A phenylalanine on one of the target's helices is the landmark of this site: several side chains from both helices of the starting binder, some charged and some aromatic, gather around its ring. The target is a recombinase zinc beta ribbon domain-containing protein from Bacillota, possibly just one domain of it, and the binder is a 70-residue minibinder. All structures and binding effects described here are predictions, and none has been measured.

Target sequence: MGPLYRGHISTSGKKRNFSSNHVFSQIIFCGECGEIYRRVHWNNRGKKSIVWRCVSRLENTGLACHSRTVLEDMIGIATVDAINKLIGQKDGFLLTLKENIETVISETDNNVVSEIDKKLEELQKDLLRLANSKEDYNDIADEIYRLREERHKALAEEAGKKGSKQRLEDMEKFLNEQSTLLEEYDEQLVRRLIEKITVYDDKLTIEFKSGVEVDV

Starting binder: QLSLTRVINFLDLLDAARAAARAAADDDDDDDGRIGFFIFIFKFIAAVIQFQREFQRARRRRRRRRRRRQ

Predicted starting complex, target first:
Amino acid sequence: MGPLYRGHISTSGKKRNFSSNHVFSQIIFCGECGEIYRRVHWNNRGKKSIVWRCVSRLENTGLACHSRTVLEDMIGIATVDAINKLIGQKDGFLLTLKENIETVISETDNNVVSEIDKKLEELQKDLLRLANSKEDYNDIADEIYRLREERHKALAEEAGKKGSKQRLEDMEKFLNEQSTLLEEYDEQLVRRLIEKITVYDDKLTIEFKSGVEVDV
Amino acid sequence: QLSLTRVINFLDLLDAARAAARAAADDDDDDDGRIGFFIFIFKFIAAVIQFQREFQRARRRRRRRRRRRQ
Repeated sequence: MGPLYRGHISTSGKKRNFSSNHVFSQIIFCGECGEIYRRVHWNNRGKKSIVWRCVSRLENTGLACHSRTVLEDMIGIATVDAINKLIGQKDGFLLTLKENIETVISETDNNVVSEIDKKLEELQKDLLRLANSKEDYNDIADEIYRLREERHKALAEEAGKKGSKQRLEDMEKFLNEQSTLLEEYDEQLVRRLIEKITVYDDKLTIEFKSGVEVDV
Repeated sequence: QLSLTRVINFLDLLDAARAAARAAADDDDDDDGRIGFFIFIFKFIAAVIQFQREFQRARRRRRRRRRRRQ
């Protein structure tokens, strides 16, 4: 049994309508004490606003936590800023991807097809010589067949490397052409992208479902 | 090679996601087209993070196997 509120329990009677269905429900936490933030309807001299406040400050004593109360509109603006910061990080992630893919590509042999072609040219001359002399050429014919199979595999691998480089360039071009910033709050993006928001005195830390964090 | 095959499969996934984003952008519905690009960028970043983690784990295992610890 946790601490009790003083006075009449002035509940909405329908807490579910109030906090459980809201996009920010269960995702805003206090950076000082680690407790959850709750949605509060605030009336300040007739000016109504929606704020979020740490449950430690909503307890009867309120003694352990000095976290700030934040306006819902401020949280909304913070999500826009955080999403735009995430989008700005795409260039760094693309660079890392390019480096990793180039590493895989560079681990394969170069000039394999050219080396096989040199061997095939020599063996084909030997095959013709033996055939013209009516000698047994089965061993050389078998080796030519084996090298042609290796050549086919090497060509397929080289096409895969070239194709991968081209597709990466196409992706880079696509990402660079999409110069798009989020201009206003979007509930669907918040629901789909944001895992957790932590309130500090001088910032909000927003964790995306990917695990990336940004400060706003 | 196994690592190259993984790269090709990963790029197939990204290319499919890009094609879906381009199809949404050609639609006259501004809401779907706008949100679709943001979702694509998020998915791109998430996929790259997962690929990088898988890539780094595979390279650590390969290095350890080659060393054999004489």

The landmark is Phe174. Around it the target offers largely nonpolar helical surfaces, adjoining loops, and charged residues such as Glu107 and Arg167. Below, residues numbered up to 70 are the binder's, and higher numbers are the target's. Each variant is built on, and compared with, the best design so far, called the incumbent.

## Variant 1

Problem: How does the starting binder respond to Gln1Met + Phe10Glu + Phe38Tyr?

Solution: It ranks about the same, and the edits are dropped. On the second helix, Tyr38 keeps the target's Ile87 and Leu189 and hydrogen-bonds to the Thr180 backbone, but gives up Leu181 and Leu182. On the first, Glu10 only grazes Leu97, where phenylalanine packed. Position 1 stays free. Gains and losses may cancel.

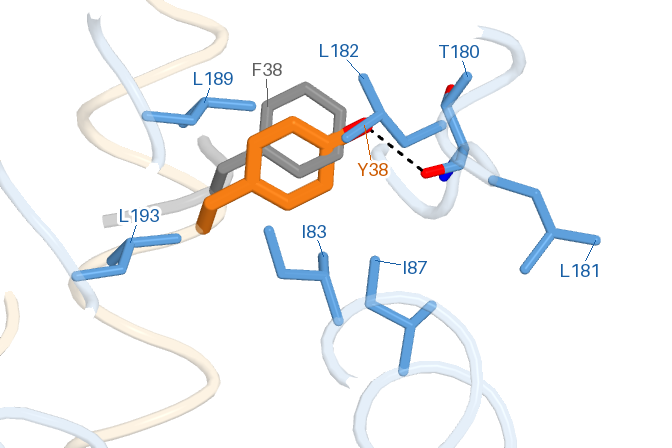
Phe38Tyr near Ile87, Thr180 and Leu189, with the old side chain gray, the new one orange and target residues blue. In every panel, a dashed line is a polar contact in that particular model; the text follows the consensus of the predictions, so the two can differ.

## Variant 2

Problem: What follows from Asp12Leu + Phe44Asn + Phe55Tyr?

Solution: The variant ranks far worse and is discarded. It has no reliable pose, so explanations rest on the old contacts. Leucine cannot reproduce Asp12's salt bridge to the target's Arg167, asparagine is a polar substitute for a ring lying against Leu94 and Leu175, and tyrosine adds a hydroxyl near Val104. No single edit can be blamed.

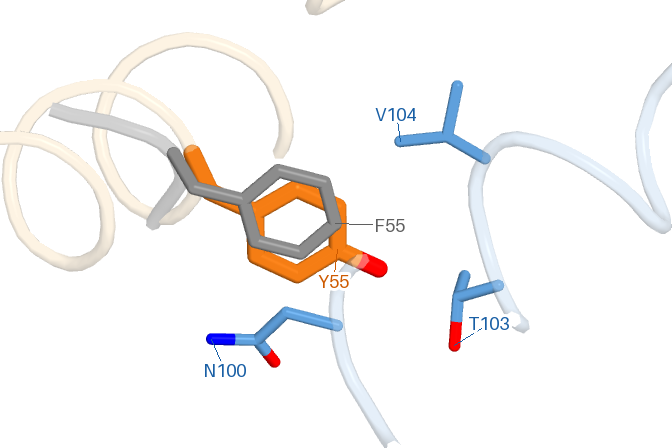
Phe55Tyr, laid onto the earlier design's pose, beside Asn100, Thr103 and Val104.

## Variant 3

Problem: Where does Ala21Glu + Ile45Leu + Arg59Pro leave the design?

Solution: It ranks lower, so the incumbent stands. Leu45 meets the same target residues as isoleucine: Leu86, Lys90 and Phe93. Glu21 loses alanine's faint touch on Phe174. Pro59 gives up a salt bridge to Glu107, and Arg62 loses its bridge too. Proline lacks the backbone hydrogen a helix needs, so it may disturb this stretch.

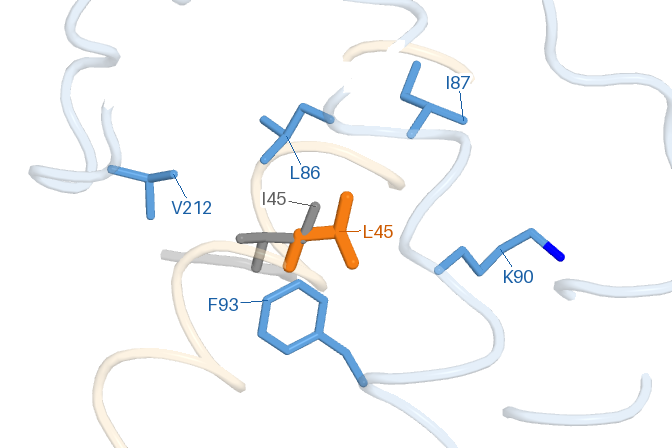
Ile45Leu among Leu86, Lys90 and Phe93.

## Variant 4

Problem: Does Asp12Gln + Phe37Tyr + Arg59Glu move the ranking?

Solution: The ranking holds level, and nothing is kept. Gln12 forfeits the salt bridge to the target's Arg167, while Glu59 puts negative charge beside Glu107. Tyr37 stays on Phe174 and adds a hydrogen bond to the Gln178 backbone. Either that compensates, or these salt bridges are worth little.

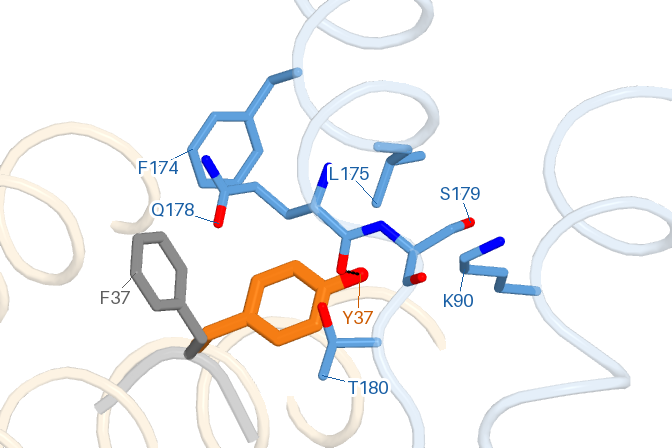
Phe37Tyr beside Phe174 and Gln178.

## Variant 5

Problem: What is the effect of Leu2Phe + Arg18Lys + Ile35Arg?

Solution: This variant is predicted to bind more tightly and becomes the incumbent. In the binder's opening loop, Phe2 reaches the target's Val104, whereas leucine had no steady partner. Lys18 keeps Met171 and Phe174 but releases Asp170. Arg35 preserves packing on Gln188 and Leu189 and adds a salt bridge to Asp186, its long chain serving both nonpolar and acidic neighbours. The credit belongs to the set.

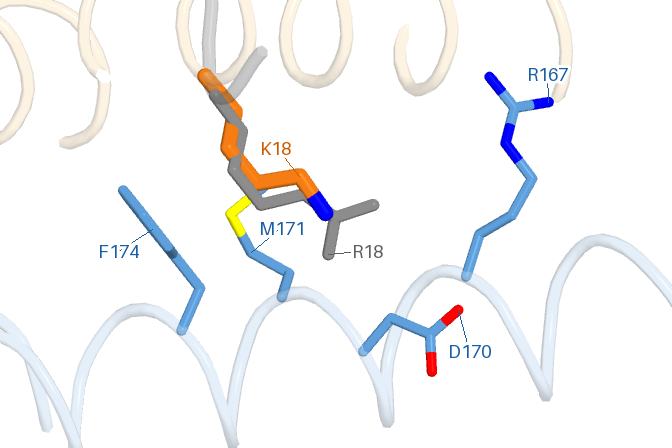
Arg18Lys near Asp170, Met171 and Phe174.

## Variant 6

Problem: How does Arg22Tyr + Arg35His + Arg62Lys compare?

Solution: It ties with the incumbent, which remains. Tyr22 rests on the target's Phe174, as arginine did. His35 replaces the salt bridge to Asp186 with a hydrogen bond and keeps Leu189, while Lys62 loses Glu107. None of these arginines appears indispensable.

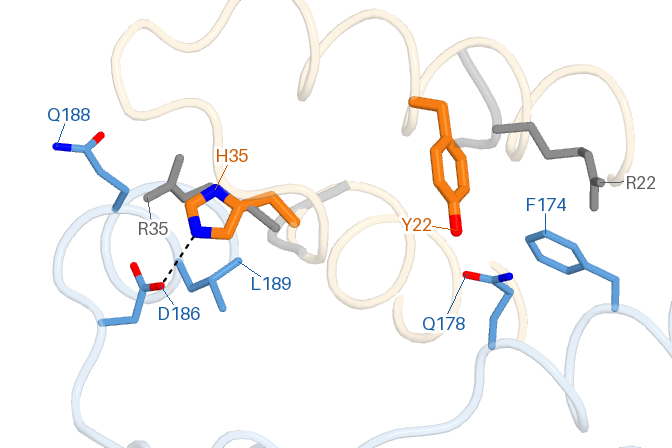
Arg35His and Arg22Tyr, with Asp186, Leu189 and Phe174.

## Variant 7

Problem: What comes of Arg34Ile + Ile45Tyr + Phe55Leu?

Solution: Predicted binding is much weaker, and the edits are rejected. Leu55 retains the target's Asn100 but loses Thr103 and Val104. Tyr45 keeps isoleucine's partners and hydrogen-bonds to the backbone of Leu86 and Lys90, yet Ile41 loses Ile87, so the larger ring may be crowding the interface. Position 34 only brushes the target either way.

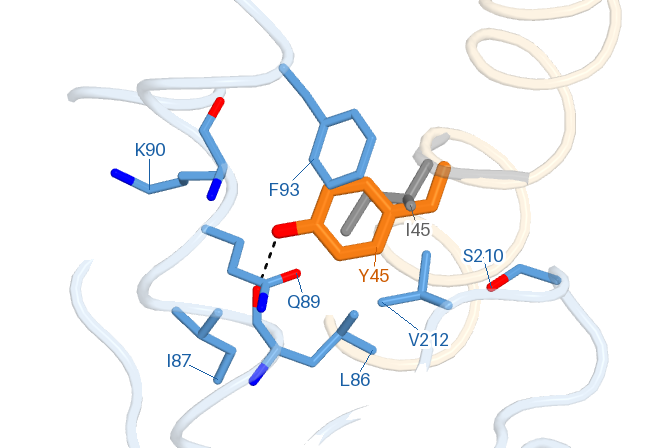
Ile45Tyr among Leu86, Lys90 and Phe93.

## Variant 8

Problem: How does the binder fare with Gln1Asn + Ile39Leu + Phe55Gly?

Solution: It ranks worse and is set aside. Position 1 remains unengaged, and Leu39 keeps the target's Leu189 and Arg192. Gly55 abandons Asn100, Thr103 and Val104, and Phe2 shifts from Val104 to Asn100. Removing the ring is the likeliest cause, especially as glycine also tends to loosen helices.

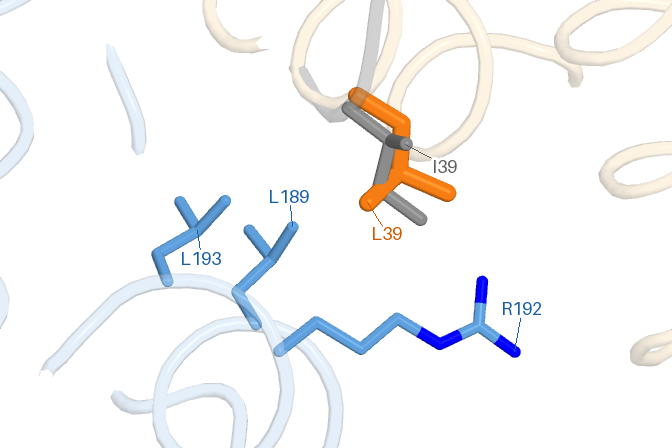
Ile39Leu beside Leu189, Arg192 and Leu193.

## Variant 9

Problem: What happens with Gly36Ala + Phe38Ile + Gln52Thr, all on the second helix?

Solution: The result ranks higher, and all three edits are carried forward. Ile38 holds the target's Ile87, Thr180, Leu182 and Leu189, letting go of Leu181. Thr52 hydrogen-bonds to Asn100, which glutamine only skimmed. Ala36 has no steady partner but may stabilize the helix. Elsewhere Phe42 gains Leu86, and Phe44 gains Phe93 and Leu97, suggesting closer seating, though no edit is isolated.

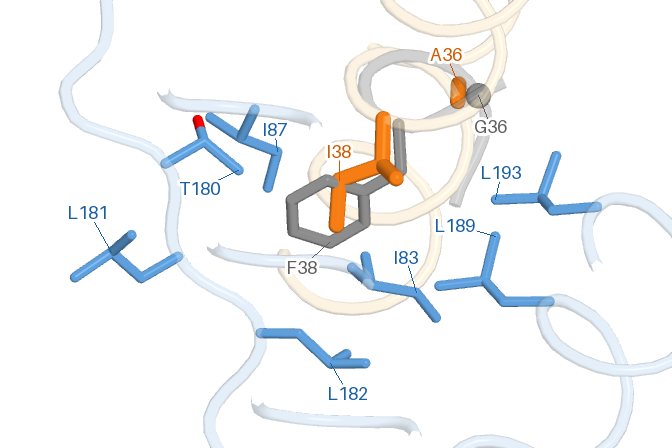
Phe38Ile and Gly36Ala, with Ile87, Thr180, Leu182 and Leu189.

## Variant 10

Problem: Does Phe42Ile + Ile49Met + Arg59Gln make a difference?

Solution: The variant ranks about the same and is not adopted. Ile42 keeps the target's Leu86 and Leu193 but no longer reaches Lys209 or Ser210. Met49 extends beyond Phe93 to Val212, and Gln59 loses the salt bridge to Glu107. A smaller hydrophobic residue seems acceptable at 42, at least in this company.

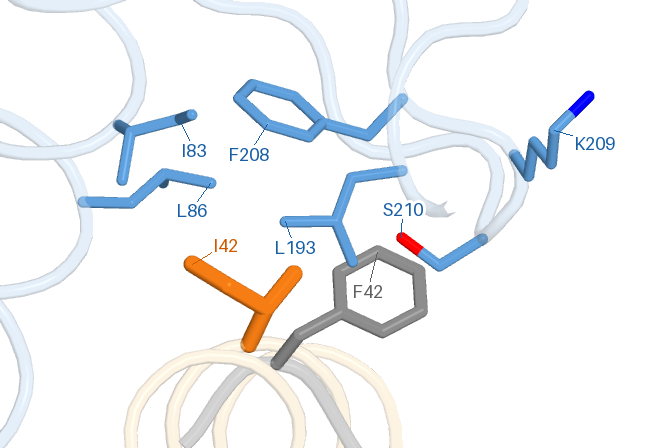
Phe42Ile near Leu86, Leu193, Lys209 and Ser210.

## Variant 11

Problem: Where does Ile39Tyr + Phe51Tyr + Arg62Leu land?

Solution: It lands level with the incumbent, which stays. Tyr39 trades the target's Leu189 for Leu193 while keeping Arg192. Tyr51 holds Leu97 but loses Ile101, and Leu62 cannot pair with Glu107. Again a salt bridge to that glutamate disappears without evident net cost.

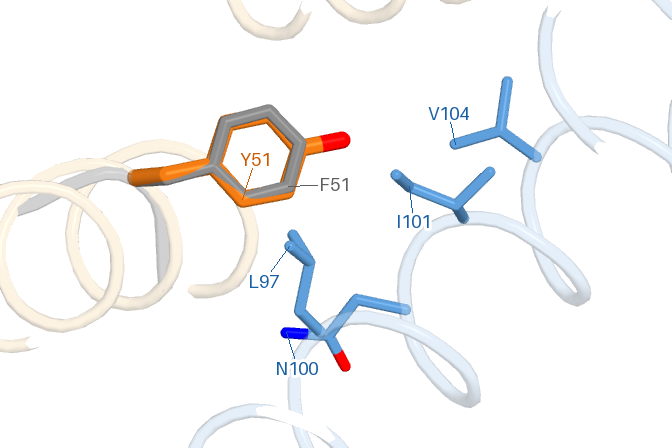
Phe51Tyr beside Leu97 and Ile101.

## Variant 12

Problem: What does Val7Thr + Arg22Phe + Phe40Leu do?

Solution: The design ranks far lower, so the edits go no further. Thr7, more polar than valine, keeps the target's Ile101 but loses Val104. Phe22 comes away from Phe174. Leu40 still touches Phe174 but misses Met171 and Leu175, which the broad ring also covered. Thinner packing on both helices plausibly explains the drop.

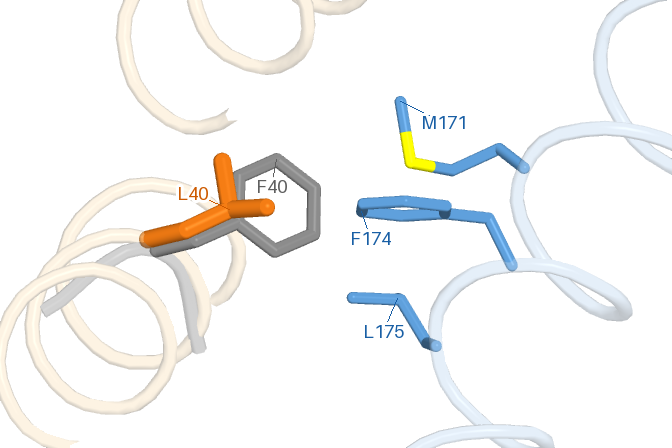
Phe40Leu facing Met171, Phe174 and Leu175.

## Variant 13

Problem: How is Ile45Lys + Phe55Tyr + Arg62Lys received?

Solution: It is predicted to bind much more weakly, and the incumbent stands. Lys45 hydrogen-bonds to the backbone of the target's Leu86 and Gln89, but brings charge against nonpolar Leu86 and Phe93, a probable cost. Lys62 loses Glu107, as it did without net harm in variant 6. Tyr55 keeps phenylalanine's partners, though it also appeared in variant 2 and cannot be cleared.

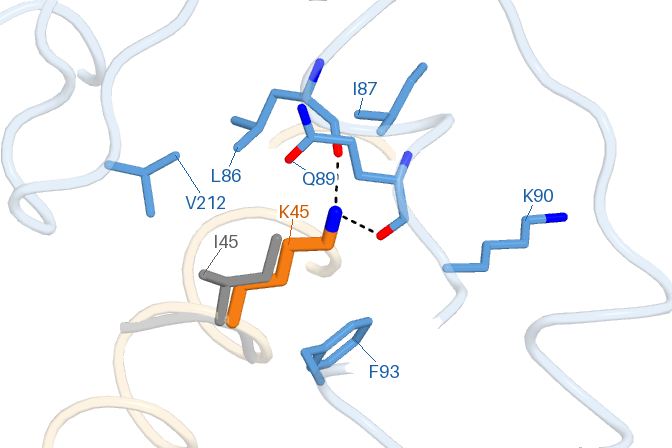
Ile45Lys among Leu86, Gln89, Lys90 and Phe93.

## Variant 14

Problem: What results from Arg22Glu + Glu54Asp + Arg69Gln?

Solution: The ranking is essentially unchanged, and the edits are left behind. Glu22 packs on the target's Phe174 despite the reversed charge, suggesting that the chain's carbon atoms supply this contact. Positions 54 and 69 have no lasting target contact before or after.

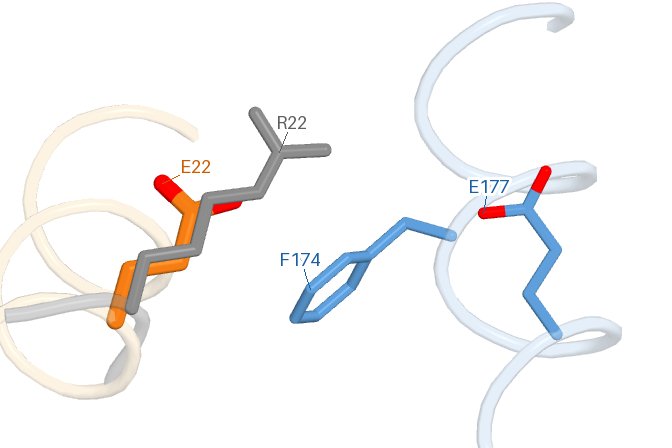
Arg22Glu beside Phe174 and Glu177.

## Variant 15

Problem: How does Asp32Ala + Ile41Val + Ile49Gln measure up?

Solution: It ranks neither better nor worse to any clear degree, and is not retained. Val41, one carbon shorter, keeps the target's Lys90 but loses Ile87. Gln49 still lies on Phe93, so this position apparently accepts some polarity. Position 32 remains without a partner.

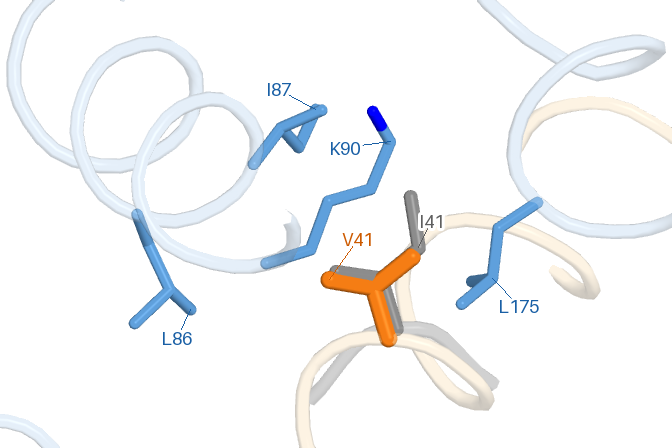
Ile41Val near Ile87 and Lys90.

## Variant 16

Problem: What is predicted for Leu4Asn + Lys18Trp + Phe42Thr?

Solution: The variant ranks much worse and is discarded. Asn4 keeps the target's Lys161 but loses Glu157 and Gly160. Trp18 retains Met171 and Phe174, while Phe40 loses Met171, perhaps displaced by the bulky ring. Thr42 sets a hydroxyl among Leu86, Ile87 and Leu193. It gives up Lys209 and Ser210, but so did the tolerated Ile42, making polarity the likelier problem if this position is responsible.

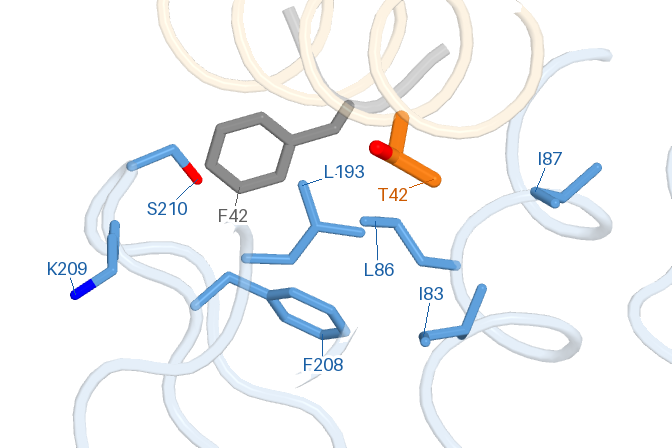
Phe42Thr among Leu86, Ile87 and Leu193.

## What the target wants

The best design is variant 9, which carries Leu2Phe + Arg18Lys + Ile35Arg + Gly36Ala + Phe38Ile + Gln52Thr. It ranks better than the start, and its interface is predicted with confidence.

Final binder: QFSLTRVINFLDLLDAAKAAARAAADDDDDDDGRRAFIIFIFKFIAAVIQFTREFQRARRRRRRRRRRRQ

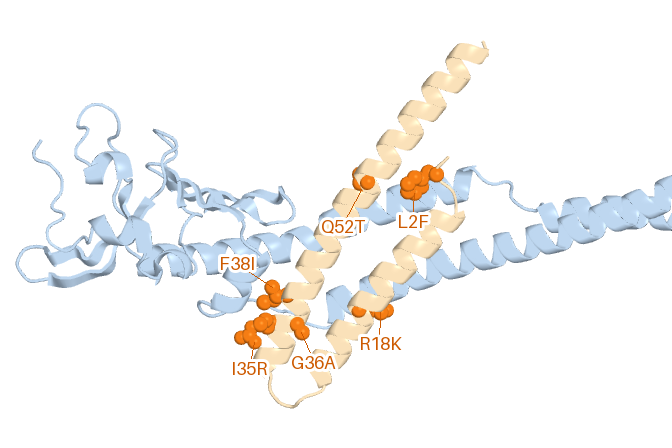
The final complex, with the target pale blue, the binder pale orange and side chains that differ from the start as orange spheres.

Because edits always came in groups, each preference is an inference. The predictions favor a hydrophobic face along the binder's second helix: isoleucine at 38 against the target's Ile87 and Leu189, phenylalanine at 40 across Met171, Phe174 and Leu175, and a nonpolar residue at 42 against Leu86 and Leu193. They also favor keeping Phe44 by Leu94 and Leu97, Ile45 by Leu86 and Phe93, and Phe55 by Val104. Every variant altering 45 or 55 ranks lower.

Around that core, the favored design places binder Phe2 and Val7 on the target's Val104, Leu4 on Lys161, and Lys18 on Met171 and Phe174. Arg35 offers a polar partner to Asp186 and Thr52 to Asn100, while Ala36 may support the helix. Binder positions 22, 39 and 49 accept varied side chains, and the salt bridges to Glu107 look individually dispensable.

The predictions argue against polar or charged residues at binder positions 42, 44 and 45, smaller side chains at 40 and 55, and proline or glycine within the binding helix. New hydrogen bonds to the target's backbone appear to be poor compensation for disturbing its nonpolar packing.